Designing a nanobody against an ASCH domain-containing protein

The target is an ASCH domain-containing protein from Actinomycetes.

Target sequence: MWPRIGALRTLALGTPGELRATLNTLVLAGVKTATAGRLAEYAEEGEELEQVGERLVLVDDNDALAGVVEITGVEVVRFGDVPWEFARAEGEGDRSIEEWRAGHSAYWARLGTPVDDDTPIVCLRLRLVSGGEGGVASGDLGT

Starting nanobody, numbered sequentially along the chain: QVQLQESGGGLVQAGGSLRLSCAASGNTSGILLTGWYRQAPGKEREFVAAITTKDFAYYADSVKGRFTISRDNAKNTVYLQMNSLKPEDTAVYYCASGGQKYWGQGTQVTVSS

A model of the two together, with the target as the first chain:
């Protein structure tokens, strides 16, 4: 089962280190509004799919709160059927669905959990609800 | 509230087949994933198979090709067809929904050699 902070499940993006920091920055900037995972992980961990309206705690490498997101969409599709508009919403710089598939295929292969076109993928849509502890710089309001 | 009831367990010789059923009752809205888990004596419970409400399925490597998970939405029932059973498949089989939020009581499967 995935960790909780309070009543909320945590969302740990990518692998620890630079990738996670980059993905978290994209969510905090409002650029990344989607994320994809393997259905296999949910099944093996005994976790239900997220539900629309559910809040998750975005975490850093220390499992500390980096922000809070709200799930705005949940869909399971075959990897080969992930639509371009979802890949665009991931905000990770892919220029085509082919580029997105190649990048994600390579990512999961590096983790020892390779995928093919028939692999079920959980496609989450999300939005930032709040940034990390320590707050937004309020001094940026005057310009 | 969701209640889950397993049925279909029993004793079978190696190479045989069984079909397990998991009937759900109560308010199943918001349940998207239902799975089968098993626990052999002295071992931890392990994942067997899972299915979504749109029929996407996933299987543990140890059962892939031998077991088939399916669902009947009209009956709120999930099935596990177990073929080519082996003695190592002997366990209590549990159905779970909402991830691990709701559990059935389990049904015994015993595969004799």
């Amino acid at each position: 089962m995935w960790p909780r902070i309070g009543a909320l499940r945590t969302l740990a993006l990518g692998t620890p280190g630079e990738l996670r920091a980059t993905l978290n920055t994209l969510v905090l900037a409002g650029v990344k509004t989607a994320t994809a995972g393997r259905l296999a992980e949910y099944a093996e961990e005994g976790e239900e799919l997220e539900q629309v309206g559910e809040r998750l705690v975005l975490v850093d490498d220390n499992d500390a709160l980096a922000g809070v997101v709200e799930i705005t969409g949940v869909e399971v599709v075959r990897f080969g059927d992930v639509p371009w508009e979802f890949a665009r919403a991931e905000g990770e710089g892919d220029r085509s669905i082919e580029e997105w598939r190649a990048g994600h295929s390579a990512y999961w292969a590096r983790l020892g959990t390779p995928v093919d076109d028939d692999t079920p993928i959980v496609c989450l849509r999300l939005r930032l609800v709040s940034g990390g502890e320590g707050g937004v710089a309020s001094g940026d309001l005057g310009t | 509230q969701v209640q889950l009831q397993e049925s279909g367990g029993g004793l079978v010789q190696a190479g045989g087949s069984l079909r397990l059923s998991c009937a759900a009752s109560g308010n199943t809205s918001g349940i998207l994933l239902t799975g089968w888990y098993r626990q052999a004596p002295g071992k931890e419970r392990e994942f067997v198979a899972a299915i979504t409400t749109k029929d996407f399925a996933y299987y543990a490597d140890s059962v892939k090709g031998r077991f088939t998970i399916s669902r009947d939405n009209a009956k709120n029932t999930v099935y596990l067809q177990m073929n080519s059973l082996k003695p190592e498949d002997t366990a209590v089989y549990y159905c779970a929904s909402g991830g691990q939020k709701y559990w059935g009581q389990g049904t015994q499967v015993t595969v004799s050699s």

All structures and binding changes described here are computational predictions, not experimental observations.

Variant 1. Judged against the starting design, aspartate in place of the binder's Gly98 greatly diminishes predicted binding. This CDR3 glycine only grazes target Glu48, and with aspartate the complex cannot be modelled reliably. Crowding, or repulsion between the acidic side chains, may be responsible. Gly98 stays.

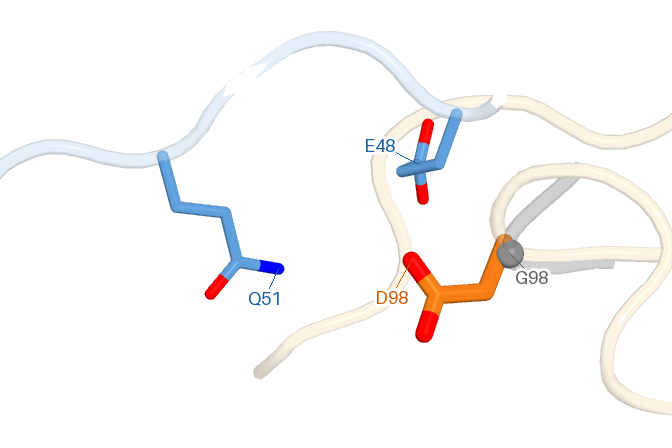
Aspartate in place of Gly98, laid onto the earlier pose near target Glu48 and Gln51, with the old residue gray, the new one orange and the target blue. Only one of the repeated predictions is pictured each time, with dashes for its possible hydrogen bonds; some don't hold up in repeat predictions, and the text doesn't count them.

Variant 2. Computationally, the binder carrying glycine in place of Lys54 binds far more favorably than the starting design. Neither residue holds a lasting contact with the target from this CDR2 position, and binder Phe47 even loses its contact with target Glu44. The contacts do not explain the gain, though glycine may let the loop turn more easily. This becomes the best design so far.

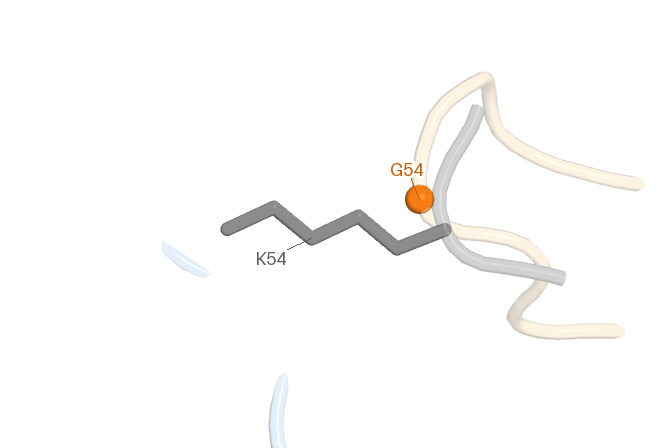
Glycine in place of Lys54, with no target residue near enough to be drawn.

Variant 3. Phenylalanine in place of Tyr58, in CDR2, shifts predicted binding sharply for the worse. The tyrosine rests against target Ala40 and Glu44, both helical, and hydrogen-bonds to Glu44. Phenylalanine lacks the hydroxyl and keeps only the Ala40 contact. A bulky ring with nothing to offer the nearby carboxylate seems poorly suited here, and the swap is dropped.

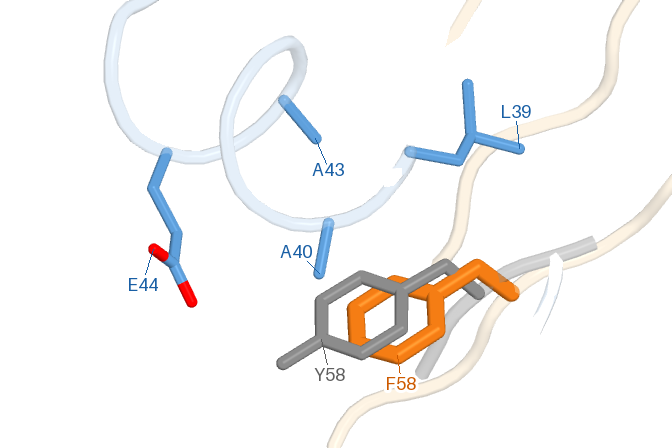
Phenylalanine in place of Tyr58, beside target Leu39, Ala40, Ala43 and Glu44.

Variant 4. For asparagine in place of Leu32, predicted affinity improves over the best design so far. This CDR1 leucine lies against target Glu48 and Leu49 and forms a backbone hydrogen bond with Glu48. Asparagine keeps the bond and gives up the packing, which suggests that a hydrophobic side chain is unnecessary at this edge of an acidic loop. Asn32 is carried forward.

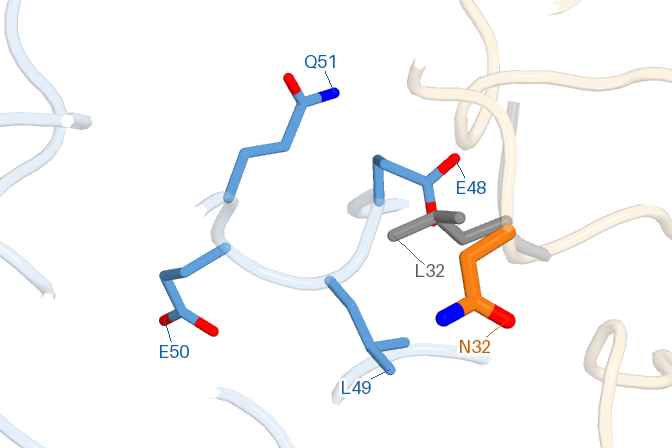
Asparagine in place of Leu32, beside target Glu48, Leu49, Glu50 and Gln51.

Variant 5. Judged against the best design so far, asparagine in place of Gln100 makes essentially no difference to predicted binding. The CDR3 glutamine sits against target Gly46, and their backbones share a hydrogen bond. The shorter amide remains in contact but loses that bond, apparently at little net cost. Gln100 is retained.

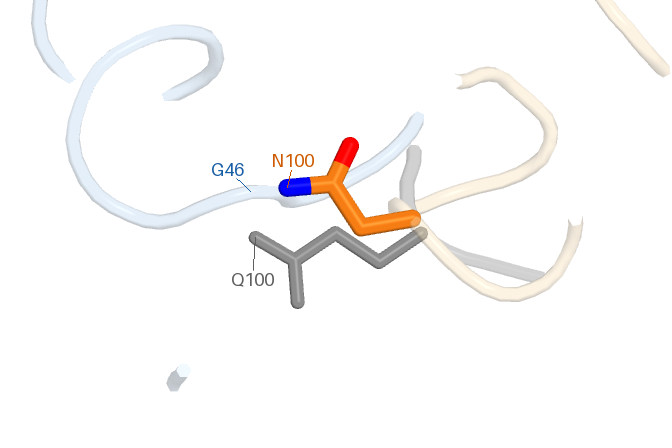
Asparagine in place of Gln100, next to target Gly46.

Variant 6. In the model, the binder carrying tyrosine in place of Gly98 binds much less favorably than the best design so far. For all its size, tyrosine only brushes target Glu48, as glycine did, while binder Gln100 loses its backbone hydrogen bond to target Gly46. That loss was tolerated in variant 5, so a broader disturbance of CDR3 is the likelier cause. The swap is discarded.

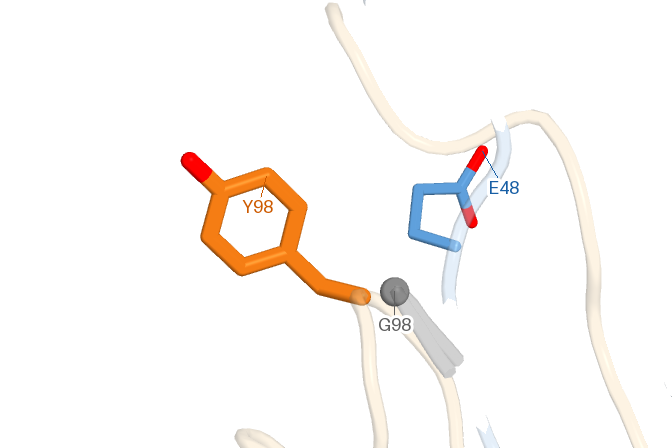
Tyrosine in place of Gly98, near target Glu48.

Variant 7. Threonine in place of Gly99 moves predicted binding strongly in the unfavorable direction. This CDR3 glycine skims target Gly46, Glu47 and Glu48, whereas the threonine variant yields no dependable binding arrangement. A branched side chain may not fit so near the target loop, or may forbid a backbone shape that glycine allows. Gly99 stays.

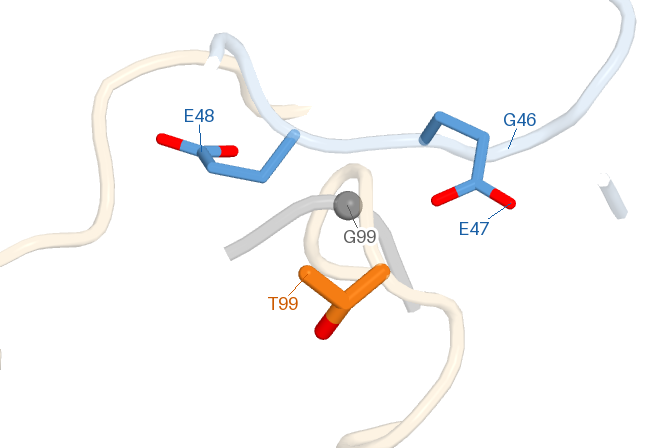
Threonine in place of Gly99, near target Gly46, Glu47 and Glu48.

Variant 8. With tyrosine in place of Gly30, computed affinity declines from the best design so far. Both residues make the same backbone hydrogen bond from CDR1 to target Gln51, and the ring adds no contact. The contacts therefore leave the decline unexplained, and the glycine is kept.

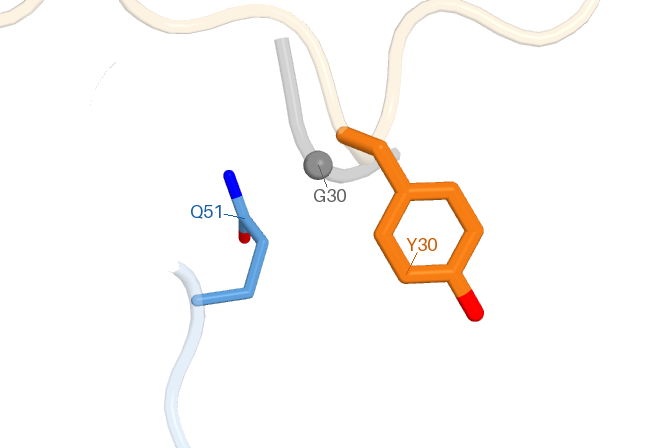
Tyrosine in place of Gly30, next to target Gln51.

Variant 9. Relative to the best design so far, threonine in place of Gln100 confers improved predicted binding. Threonine preserves glutamine's packing and backbone pairing with target Gly46, and adds a side-chain hydrogen bond to that residue's backbone. A hydroxyl held close to the main chain suits a glycine, whose polar groups all lie in its backbone, and this plausibly accounts for the gain. Thr100 is carried forward.

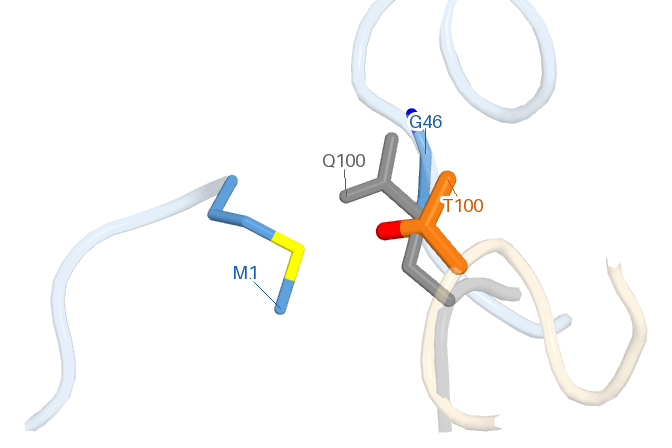
Threonine in place of Gln100, beside target Met1 and Gly46.

Variant 10. Computationally, the binder carrying valine in place of Thr52 binds far less favorably than the best design so far. The CDR2 threonine touches target Leu39, and valine reaches target Leu49 and Val76 as well. Elsewhere, binder Asn32 replaces Leu33 against target Leu49, and binder Tyr58 loses contact with target Ala43. The two side chains are similar in shape, so the hydroxyl may help hold the neighboring residues in position. Thr52 stays.

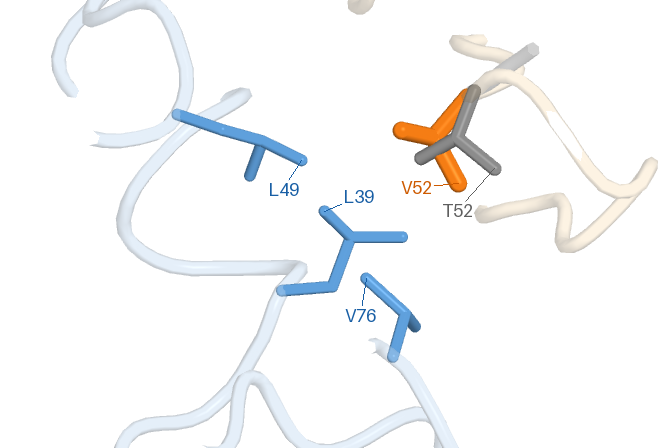
Valine in place of Thr52, among target Leu39, Leu49 and Val76.

Variant 11. Leucine in place of Thr100 shifts predicted binding unfavorably. Leucine still lies against target Gly46, but threonine's backbone and side-chain hydrogen bonds to it are gone. Binder Leu33 also trades target Leu49 for Leu39, while binder Asn32 picks up Leu49. The result fits the idea that threonine's advantage comes from its hydroxyl, and Thr100 is retained.

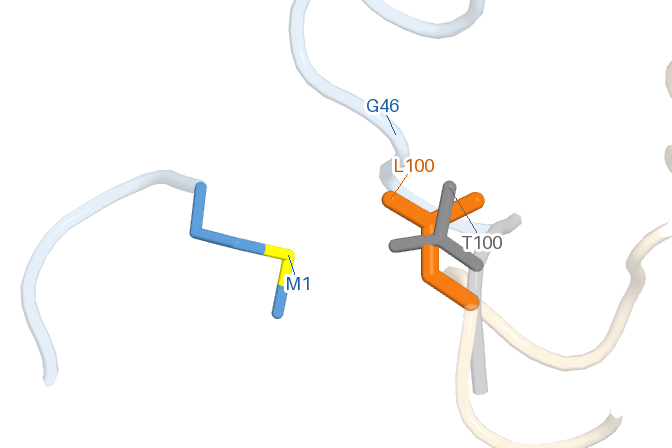
Leucine in place of Thr100, beside target Met1 and Gly46.

Variant 12. For lysine in place of Gly98, predicted affinity falls far below the best design so far. Glycine lightly touches target Gly46 and Glu48, but lysine finds no stable partner despite the nearby acids. Binder Thr100 loses its side-chain bond to target Gly46, Tyr58 leaves target Ala43, and the CDR1 contacts rearrange as in variant 11. Since both charges fare badly here, size or backbone shape probably matters more. The swap is dropped.

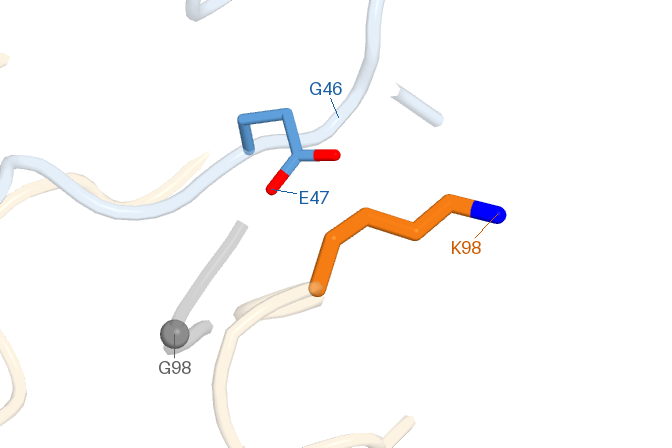
Lysine in place of Gly98, with the old binder laid onto the new pose near target Gly46 and Glu47.

Variant 13. Judged against the best design so far, threonine in place of Gly98 greatly weakens modelled binding. Of glycine's faint contacts, only the one with target Glu48 remains. Binder Leu33 separates from target Leu49, and binder Tyr58 from target Ala43. Even a modest, uncharged side chain appears to unsettle the interface, so Gly98 is kept.

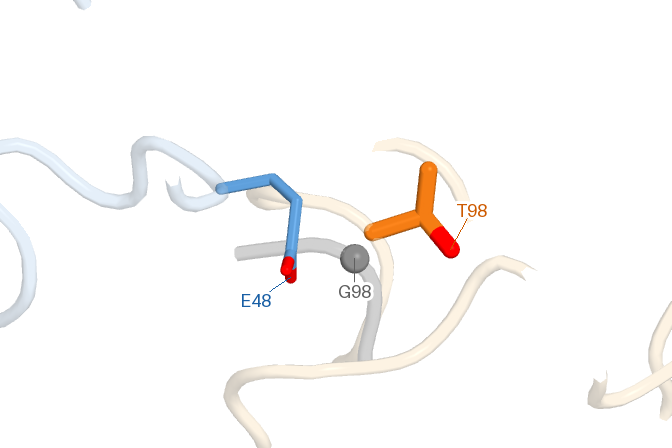
Threonine in place of Gly98, near target Glu48.

Variant 14. In the model, the binder carrying phenylalanine in place of Leu33 binds much less favorably than the best design so far. This CDR1 leucine nestles against target Tyr42 and Leu49, with a backbone hydrogen bond to target Glu48. Phenylalanine keeps the bond and Tyr42 and adds contacts with target Leu39, Ala43 and Glu48, but loses Leu49. Wider contact need not mean better fit, and the rigid ring may be the wrong shape. Leu33 stays.

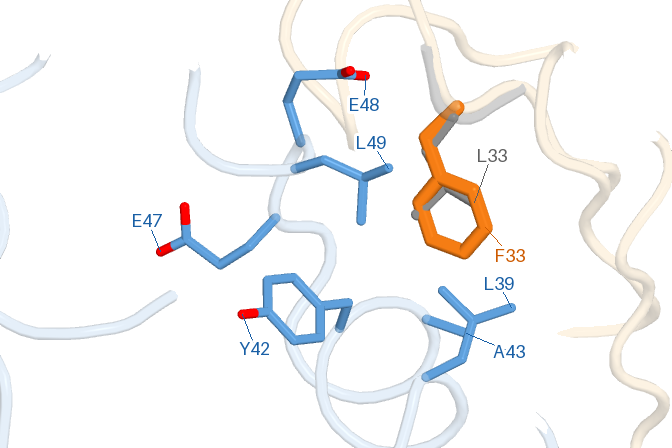
Phenylalanine in place of Leu33, among target Leu39, Tyr42, Ala43, Glu47, Glu48 and Leu49.

Variant 15. Aspartate in place of Leu33 shifts predicted binding steeply downward. Where leucine met target Tyr42 and Leu49, there is now no trustworthy model of the complex. Placing a carboxylate against a hydrophobic patch bordered by glutamates is likely to be costly. The swap is discarded.

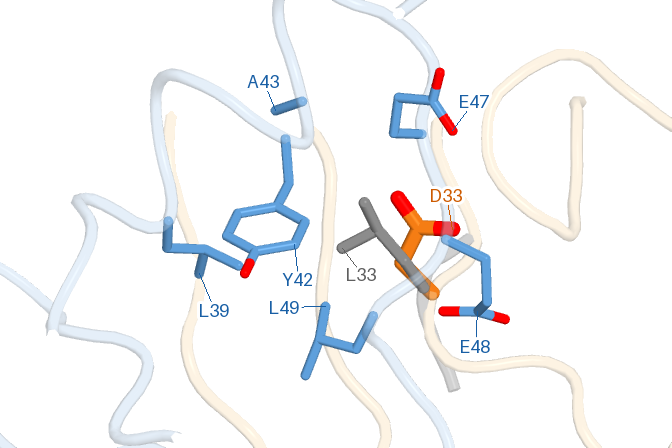
Aspartate in place of Leu33, laid onto the earlier pose among target Leu39, Tyr42, Ala43, Glu47, Glu48 and Leu49.

Variant 16. With arginine in place of Leu33, computed affinity declines sharply from the best design so far. Again no reliable arrangement emerges, so there are no new contacts to compare with leucine's. A positive charge might seem to suit the target's glutamates, but this spot appears to need a nonpolar side chain of about leucine's size. Leu33 is retained.

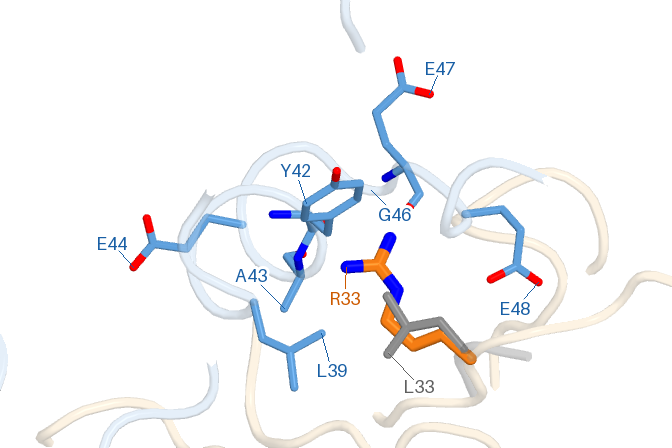
Arginine in place of Leu33, laid onto the earlier pose among target Leu39, Tyr42, Ala43, Glu44, Gly46, Glu47 and Glu48.

Variant 17. Compared with the best design so far, alanine in place of Tyr58 confers improved predicted binding. Tyrosine touches target Ala40, Ala43 and Glu44 and hydrogen-bonds to Glu44, while alanine meets only target Leu39 and Ala40. However, binder Leu33 now reaches Ala43, and binder Phe47 regains Glu44. Read alongside variant 3, this suggests that the hydroxyl compensates for an awkward ring, and that removing the ring lets the target helix settle better. Ala58 is carried forward.

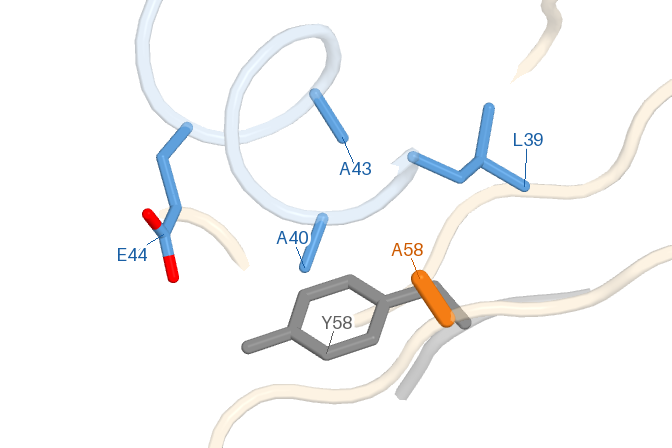
Alanine in place of Tyr58, beside target Leu39, Ala40, Ala43 and Glu44.

The best design overall combines Asn32, Gly54, Ala58 and Thr100. It is predicted to bind far better than the starting nanobody, and its interface is modelled with confidence.

Final sequence: QVQLQESGGGLVQAGGSLRLSCAASGNTSGINLTGWYRQAPGKEREFVAAITTGDFAAYADSVKGRFTISRDNAKNTVYLQMNSLKPEDTAVYYCASGGTKYWGQGTQVTVSS

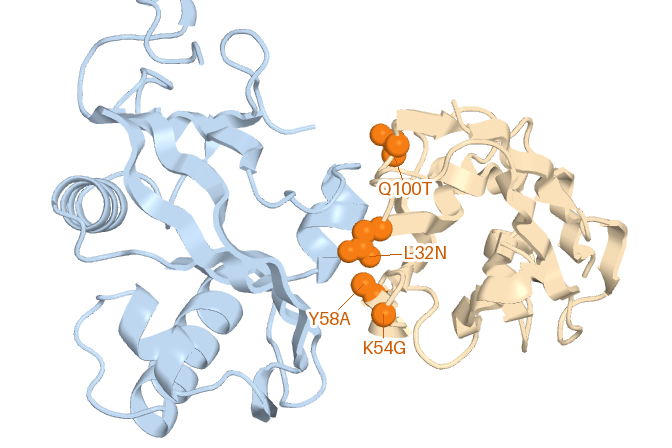
The whole final complex, with the target pale blue, the binder pale orange and the side chains that differ from the start shown as orange spheres.

Against this target, the predictions favor a binder that fits closely over the helix spanning Leu39 to Glu44 and hydrogen-bonds along the acidic loop that follows. On the helix, the preferred binder residues are leucine at 33, which also reaches target Leu49, threonine at 52 and a small alanine at 58. Binder Tyr37 bonds to the backbone of target Ala43, Phe47 covers target Ala43 and Glu44, and Phe56 lies against target Val76, Val77 and Pro120, although these binder positions were not varied.

Along the loop, the predictions favor backbone hydrogen bonds from binder Gly30 to target Gln51, and from binder Asn32 and Leu33 to target Glu48. They also favor threonine at 100, whose hydroxyl can engage the backbone of target Gly46. Glycine is preferred at binder positions 54, 98 and 99, even though it makes little or no direct contact there.

The changes predicted to be most harmful are side chains at 98 or 99, a charge or a phenyl ring at 33, and removing just the hydroxyl's polarity at 52 or 58, as valine and phenylalanine do. Tyrosine at 30 and leucine at 100 carry smaller predicted costs. Added bulk is not rewarded in any of these variants, and every favored swap makes a side chain smaller or more polar.